# Substitutions in a nanobody against a Campylobacterales Lcl C-terminal domain-containing protein

The target is an Lcl C-terminal domain-containing protein from Campylobacterales.

Target sequence: MKRITATTLLCTTLLFAASSKIDDKTGLIWQDDQNMQQEFSYEKAKTYCENLKVDGYTDWRLPTLKELATILDLRVDRPALKPGFNIRLSERFWTATPNAAKPKEAWVISFSYGEIESYPVRREYNVRCVRNAKKRK

Starting nanobody, numbered sequentially: QVQLQESGGGLVQAGGSLRLSCAGSGRLSDSLAIAWFRQAPGKEREFVSSIRLSDDSTVYRDSVKGRFTIARDNAANAVYLQMNSLKPEDTAVYYCAATSRFELRTYWGQGTQVTVSS

Predicted starting complex, target first:
């Protein structure tokens, strides 16, 4: 006797959050998908961004300290992040900027409060990849 | 570059009060955000309160709201943390931190011990 369980697949219209965000003031496009939860060591963070495919783009990279600081907003708390960006988890994000005074460290921004510190490259932190939005000719 | 020095820590009975001060060796620029953090033994450092010096807006950790007050003292080139209704759970080393967007750095003080006995 076969049991036929009618599983009604409710095909709802899914409203997807944007997976990237343009910052018009800087001409940068930021990764902003719901899957920004994995942490990486410094070198793996760079490779992750180089291999990222989001919103049909493949030219992602780890931001410099100066670039990542453009989305830091010390006027707000938790997260200390410009309005309109998604925050998922974890407070600390790698930058591609090494600490020249400490060769085995690279700069990290915490978005819980806006802390800027360097950490050993073996530590694992979050990544928010970036790309250039515009080529002006 | 800013050097920060905390003071005002000590031992107090539960329900008591302390005032911590964070003094800068150089001018505390309006571009800074000044924050208090605390760290109890065996725990990670946690945020307590902050003030933005550009507009004096303040933020508090939920567990200290209504008990702690952060404020600027321009005459002393300092920021203070008034801590009222202290609980044993507030026992920690308290650190002052200044974050500068201009220098892209956070500066930390050496910390001051707060101990709340039951």
């Amino acid at each position: 006797m076969k049991r036929i369980t009618a599983t009604t697949l409710l095909c709802t219209t899914l409203l997807f959050a944007a997976s990237s965000k343009i910052d018009d003031k800087t001409g940068l496009i930021w990764q902003d998908d719901q899957n920004m939860q994995q942490e990486f060591s410094y070198e793996k963070a760079k490779t992750y961004c180089e291999n990222l495919k989001v919103d049909g783009y493949t030219d992602w990279r780890l931001p410099t300290l100066k670039e990542l600081a453009t989305i830091l907003d010390l006027r707000v708390d938790r997260p200390a992040l410009k309005p309109g960006f998604n925050i998922r988890l974890s407070e600390r994000f790698w930058t591609a900027t090494p600490n020249a005074a400490k060769p085995k460290e690279a700069w990290v921004i915490s978005f819980s409060y806006g802390e800027i510190e360097s950490y050993p490259v073996r530590r694992e932190y979050n990544v928010r990849c970036v790309r250039n939005a515009k080529k002006r000719k | 570059q800013v050097q920060l020095q905390e003071s005002g820590g000590g031992l107090v009975q539960a329900g008591g009060s302390l005032r911590l001060s964070c003094a800068g060796s150089g001018r505390l620029s309006d571009s800074l955000a000044i924050a208090w953090f605390r760290q109890a033994p065996g725990k990670e450092r946690e945020f307590v309160s902050s003030i933005r010096l550009s507009d004096d807006s303040t933020v508090y950790r939920d567990s200290v709201k209504g008990r702690f007050t952060i404020a600027r003292d321009n005459a002393a080139n300092a920021v203070y943390l008034q801590m009222n209704s202290l609980k044993p759970e507030d026992t920690a080393v308290y650190y002052c931190a200044a974050t500068s967007r201009f220098e892209l750095r956070t500066y930390w003080g050496q910390g001051t011990q707060v101990t709340v006995s039951s």

All structures and binding outcomes are predictions from computer models, not measurements.

(1) Ala33Met + Thr99Trp + Arg101Tyr alters the binder's CDR1 and CDR3 loops. Ala33 and Thr99 rest against target Leu74, while Arg101 hydrogen-bonds to the backbone of target Ala69 and Leu72. Engineered into the starting baseline, these substitutions loosen predicted binding. No reliable pose emerges, possibly because two enlarged side chains crowd the same leucine.

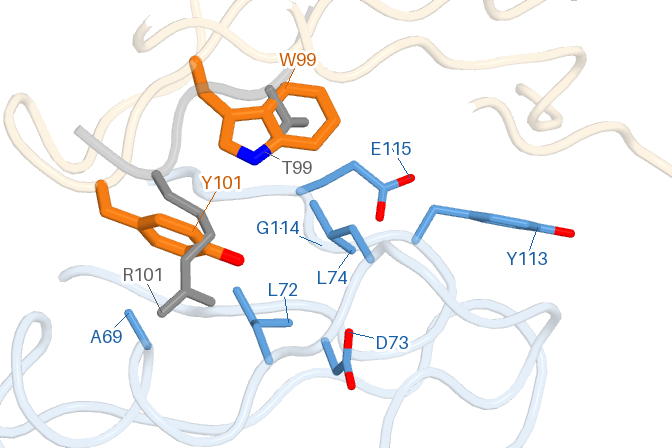
Arg101Tyr and Thr99Trp near target Ala69, Leu72 and Leu74, with old side chains gray, new ones orange and target residues blue. Throughout, dashed lines are the polar contacts of just the one model drawn; some don't hold up in repeat predictions, and the text doesn't count them.

(2) Thr99Ile replaces the CDR3 threonine lying against target Leu74. The target is expected to find this mutant a looser partner. Its placement is uncertain, but this setting may favor threonine's smaller size or its hydroxyl.

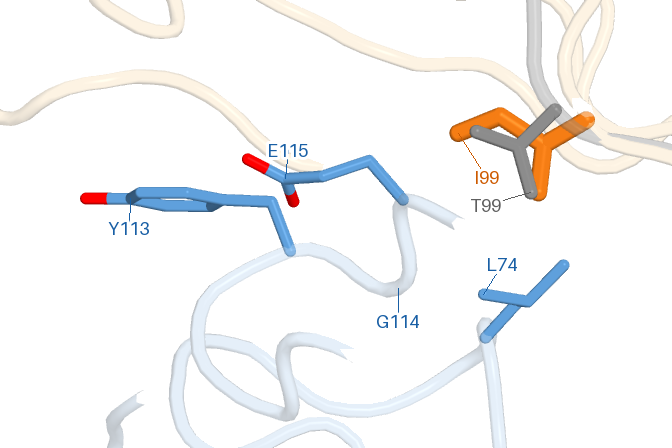
Thr99Ile near target Leu74, Tyr113 and Gly114.

(3) Ser100Lys + Thr106Ser changes two CDR3 residues at target Ile116: Ser100 grazes it, and Thr106 hydrogen-bonds to its backbone. Predicted binding is much lower, with no dependable pose. Serine keeps a hydroxyl but lacks threonine's strand-favoring branch, which could weaken backbone pairing, although the lysine may equally be responsible.

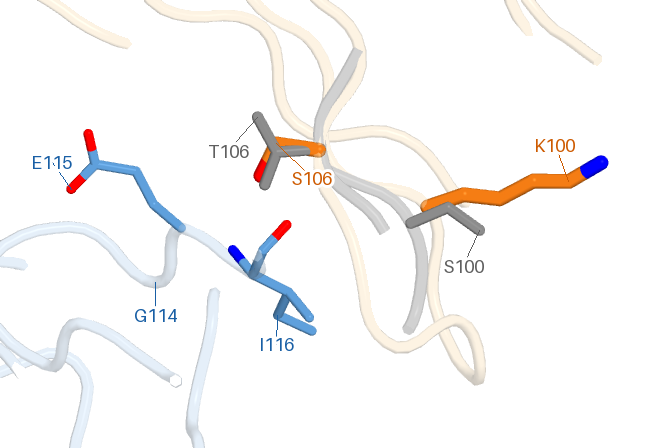
Thr106Ser and Ser100Lys, overlaid on the baseline pose, near target Glu115 and Ile116.

(4) Arg52Gln + Val59Gly + Ser100Asp spans CDR2 and CDR3. Arg52 touches target Leu74 and hydrogen-bonds to the backbone of target Arg75, Val59 meets target Asp77, and Ser100 grazes target Ile116. If tested, this mutant should come out far behind the baseline. It has no trustworthy pose; lost CDR2 packing is one possible cause.

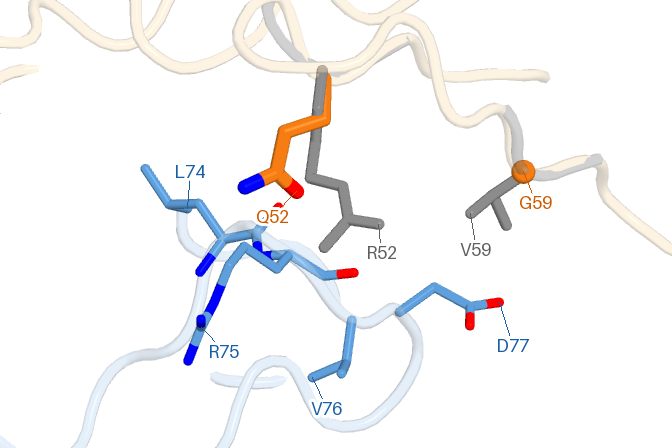
Arg52Gln and Val59Gly, overlaid on the baseline pose, near target Leu74, Arg75 and Asp77.

(5) Ser100Asp + Leu104Trp adds a charge near target Ile116 and enlarges the leucine contacting target helix residues Leu65 and Lys66. The pair greatly impairs modeled binding and leaves the contacts unresolved. Every mutant so far that charges position 100 fares badly, but none changes it alone.

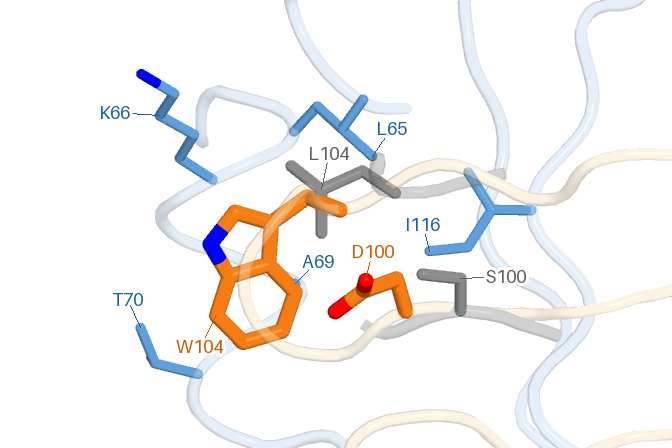
Leu104Trp and Ser100Asp near target Leu65, Lys66 and Ile116.

(6) Arg105Tyr replaces a CDR3 arginine that only brushes target Trp107 and Ile116. Introduced into the baseline, it sharply loosens predicted binding. The mutant cannot be placed reliably, and the arginine's light contacts do not explain so large a loss.

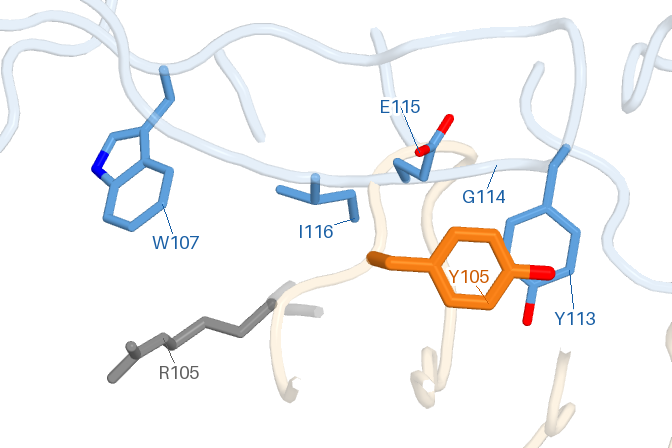
Arg105Tyr, overlaid on the baseline pose, near target Trp107 and Ile116.

(7) Ala33Arg + Arg101Tyr replaces the alanine against target Leu74 and the arginine bonded to target Ala69 and Leu72. The target is predicted to find this mutant a tighter partner, and it becomes the baseline. Arg33 lies against target Tyr113 and hydrogen-bonds to its backbone. Tyr101 contacts target Leu72, Leu74, Gly114 and Ile116 and bonds to the glycine's backbone, while binder Thr99 loses its packing against target Leu74. The pair probably helps by combining nonpolar coverage with new backbone hydrogen bonds.

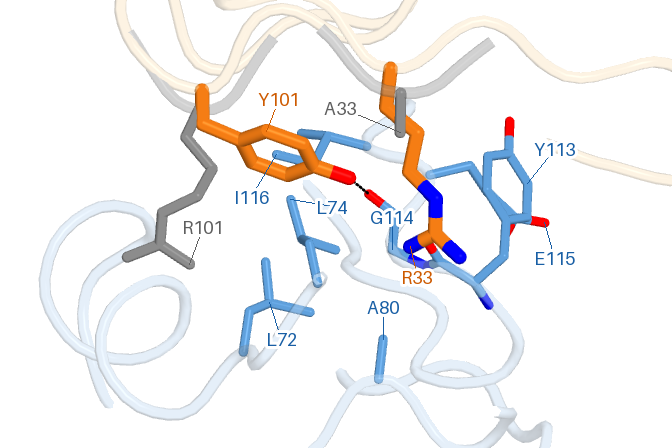
Arg101Tyr and Ala33Arg near target Leu72, Leu74, Tyr113 and Gly114.

(8) Val59Gln + Thr106Met changes a valine skimming target Val76 and Asp77 and the threonine paired with the backbone of target Ile116. Computed binding is far lower, and no clear pose results. Methionine has neither threonine's hydroxyl nor its branch, which may disturb the pairing, though the glutamine could contribute.

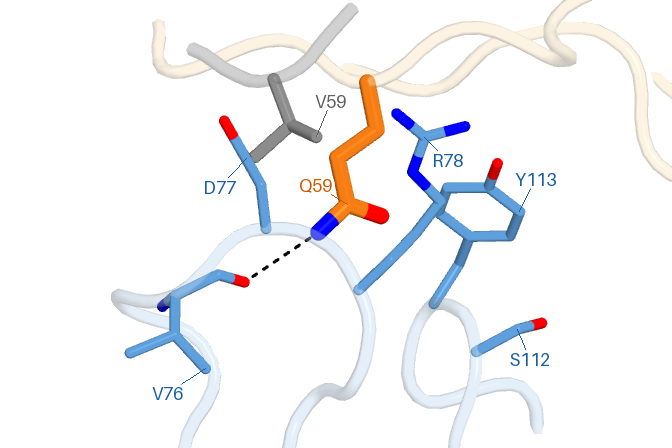
Val59Gln near target Val76, Asp77 and Arg78.

(9) Arg33Ala removes the arginine bonded to target Tyr113 while keeping binder Tyr101. This reversion is expected to fall behind the baseline. Alanine makes only glancing contact with target Leu74, suggesting that arginine's reach to the target tyrosine is useful in this background.

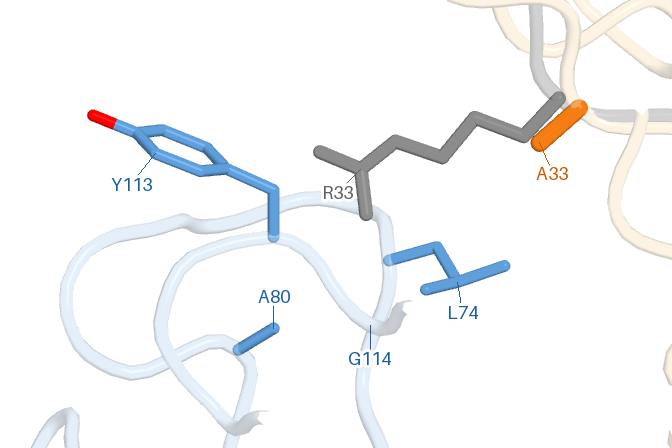
Arg33Ala near target Leu74 and Tyr113.

(10) Thr99Ile recurs, now where the threonine lightly touches target Gly114, Glu115 and Ile116. The substitution severely impairs predicted binding. No dependable pose is available, but isoleucine may lack room alongside the binder's bulky Arg33 and Tyr101.

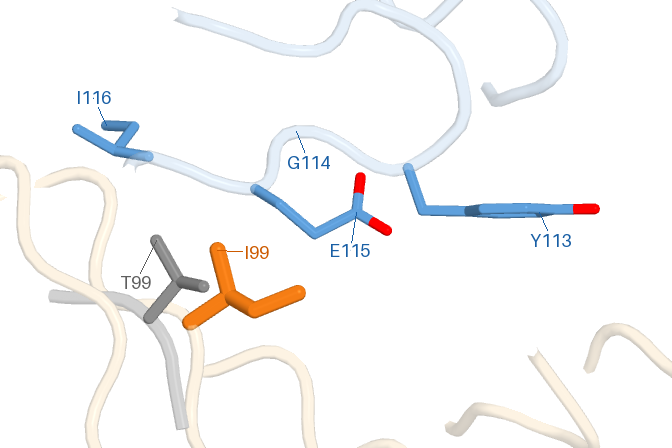
Thr99Ile near target Gly114, Glu115 and Ile116.

(11) Thr99Leu puts a differently branched side chain at the same lightly engaged site. Built into the baseline, it loosens modeled binding. Leu99 meets target Gly114, but binder Arg33 and Tyr101 lose their hydrogen bonds to the target backbone, and binder Arg52 loses its packing against target Leu74. The added bulk appears to displace more useful contacts than it supplies.

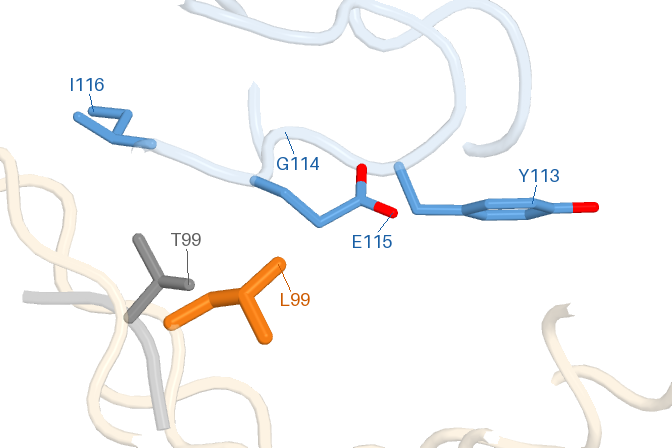
Thr99Leu near target Tyr113 and Gly114.

(12) Thr106Leu changes only the threonine bonded to the backbone of target Ile116. The predicted result is a much looser partner, with no settled pose. Together with the serine and methionine mutants, this suggests that pairing with the target strand benefits from threonine's combination of hydroxyl and branching.

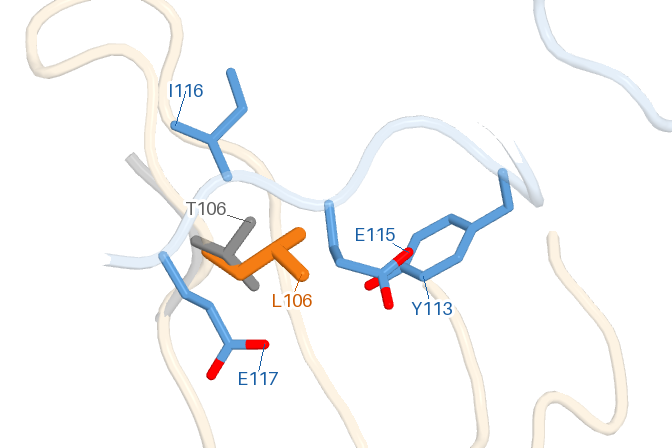
Thr106Leu, overlaid on the baseline pose, near target Ile116 and Glu117.

(13) Ala97Tyr enlarges a residue at the base of CDR3 that has no consistent target contact. Predicted binding is much lower, and the pose is uncertain. Direct contacts offer no explanation; the ring may disrupt the binder's own packing.

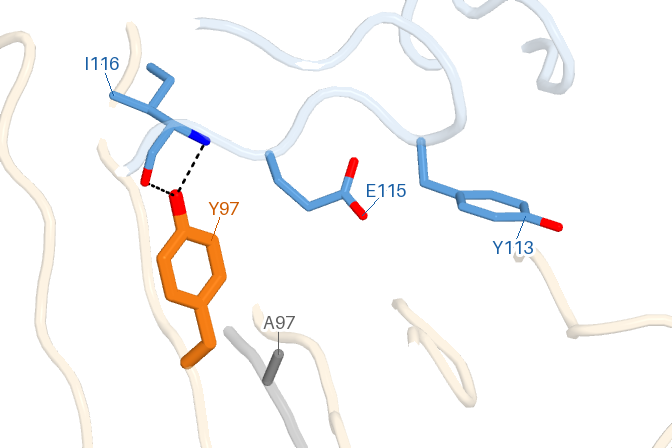
Ala97Tyr near target Tyr113 and Glu115.

(14) Arg52Ile replaces a CDR2 arginine that hydrogen-bonds to the backbone of target Leu74 and lies against both that residue and the like-charged target Arg75. If tested, it should come out far ahead of the baseline, and it is carried forward. Ile52 still touches both residues, and the pose shifts. Target Arg75 gains a salt bridge from binder Asp55 and a hydrogen bond from binder Ser57. Binder Thr99 regains target Leu74, while binder Tyr101 loses target Gly114 and Ile116. Removing the positive charge probably relieves repulsion and lets CDR2 close around the target arginine.

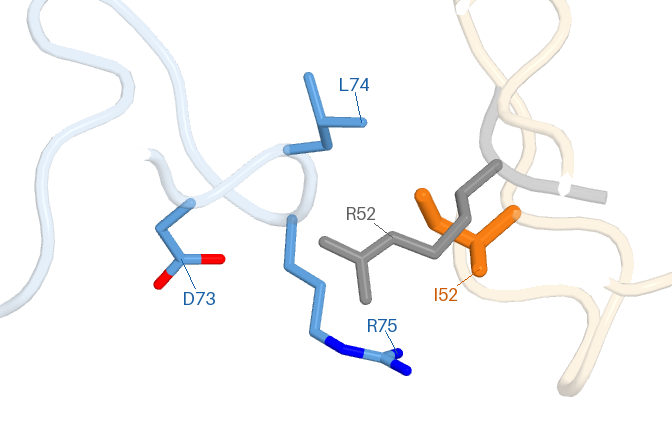
Arg52Ile near target Leu74 and Arg75.

(15) Arg33Ala + Thr99Ile + Tyr101Leu changes three residues that touch target Leu74. Arg33 also bonds to the backbone of target Tyr113, Thr99 meets target Ile116, and Tyr101 bonds to the backbone of target Leu72 and Leu74. Together the substitutions tighten predicted binding, giving a new baseline. Ile99 sits against target Tyr113 and Gly114, Leu101 covers target Leu74, and Ala33 makes only faint contact. Binder Ala35 and Phe47 gain contacts with target Tyr113 and Asp77, respectively, and binder Glu44 forms a salt bridge with target Arg92. Binder Thr106 loses its backbone-to-backbone bond with target Ile116. Since Arg33Ala and Thr99Ile are each unfavorable alone in earlier baselines, the gain likely depends on context, with smaller neighbors perhaps making room for isoleucine.

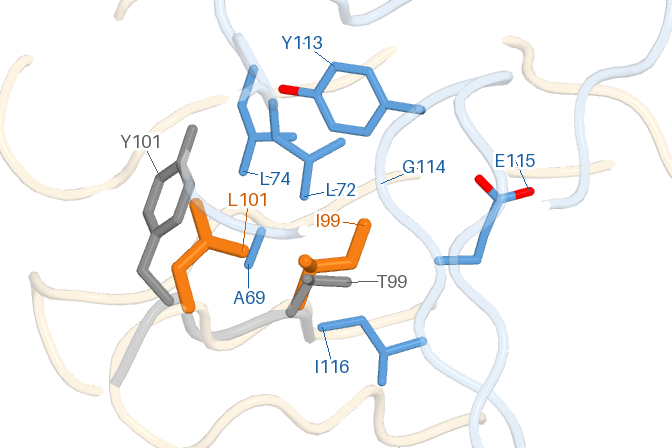
Tyr101Leu and Thr99Ile near target Leu74, Tyr113 and Gly114.

(16) Ala33Pro + Ser50Asp + Ile99Phe alters three binder residues around target Tyr113: Ala33 grazes it, Ser50 hydrogen-bonds to it, and Ile99 presses against it. The target is expected to find this mutant a far looser partner, and no reliable pose emerges. A constrained backbone, a buried charge or an oversized ring could each spoil the fit.

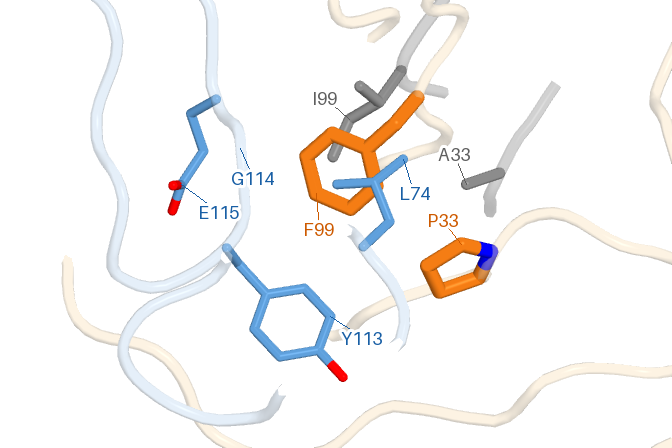
Ile99Phe and Ala33Pro near target Leu74 and Tyr113.

The best design overall is mutant 15, which differs from the start by Arg52Ile + Thr99Ile + Arg101Leu and is predicted to bind far better.

Final sequence: QVQLQESGGGLVQAGGSLRLSCAGSGRLSDSLAIAWFRQAPGKEREFVSSIILSDDSTVYRDSVKGRFTIARDNAANAVYLQMNSLKPEDTAVYYCAAISLFELRTYWGQGTQVTVSS

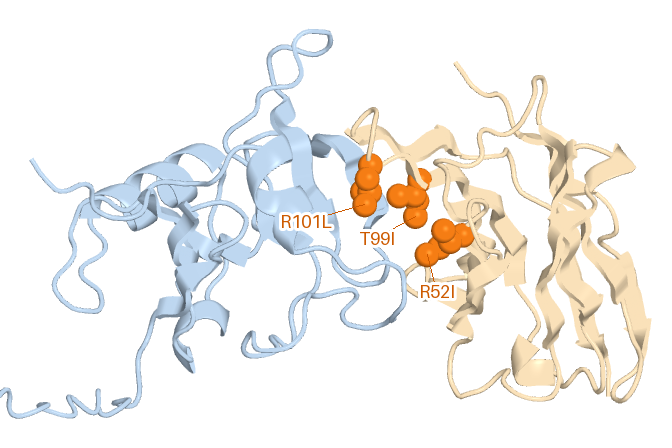
The final complex, with the target pale blue, the binder pale orange and side chains that differ from the start as orange spheres.

The predictions favor a binder that covers target Leu74 and Tyr113 with closely fitted, mostly nonpolar side chains. Binder Ile52 and Leu101 cover the leucine, while Ala35, Phe37, Phe47, Ile99 and the hydrogen-bonding Ser50 surround the tyrosine. The clearest single gain comes from an uncharged, aliphatic residue at binder position 52, with acidic Asp55 nearby to pair with target Arg75. In CDR3, Leu104 rests on the target helix and Thr106 bonds to the backbone of target Ile116. Framework Glu44 and Arg45 complement target Arg92 and Glu117, respectively, and binder Trp108 covers target Glu115 and Glu117.

The models disfavor a positive charge at binder position 52, replacement of Thr106, and tyrosine at 97 or 105. Charge at 100 and aromatic rings at 99 are also suspect, though seen only in combinations. Binder positions 33, 99 and 101 are best chosen together, since isoleucine at 99 is favored only in the design that also carries Ala33, Leu101 and Ile52.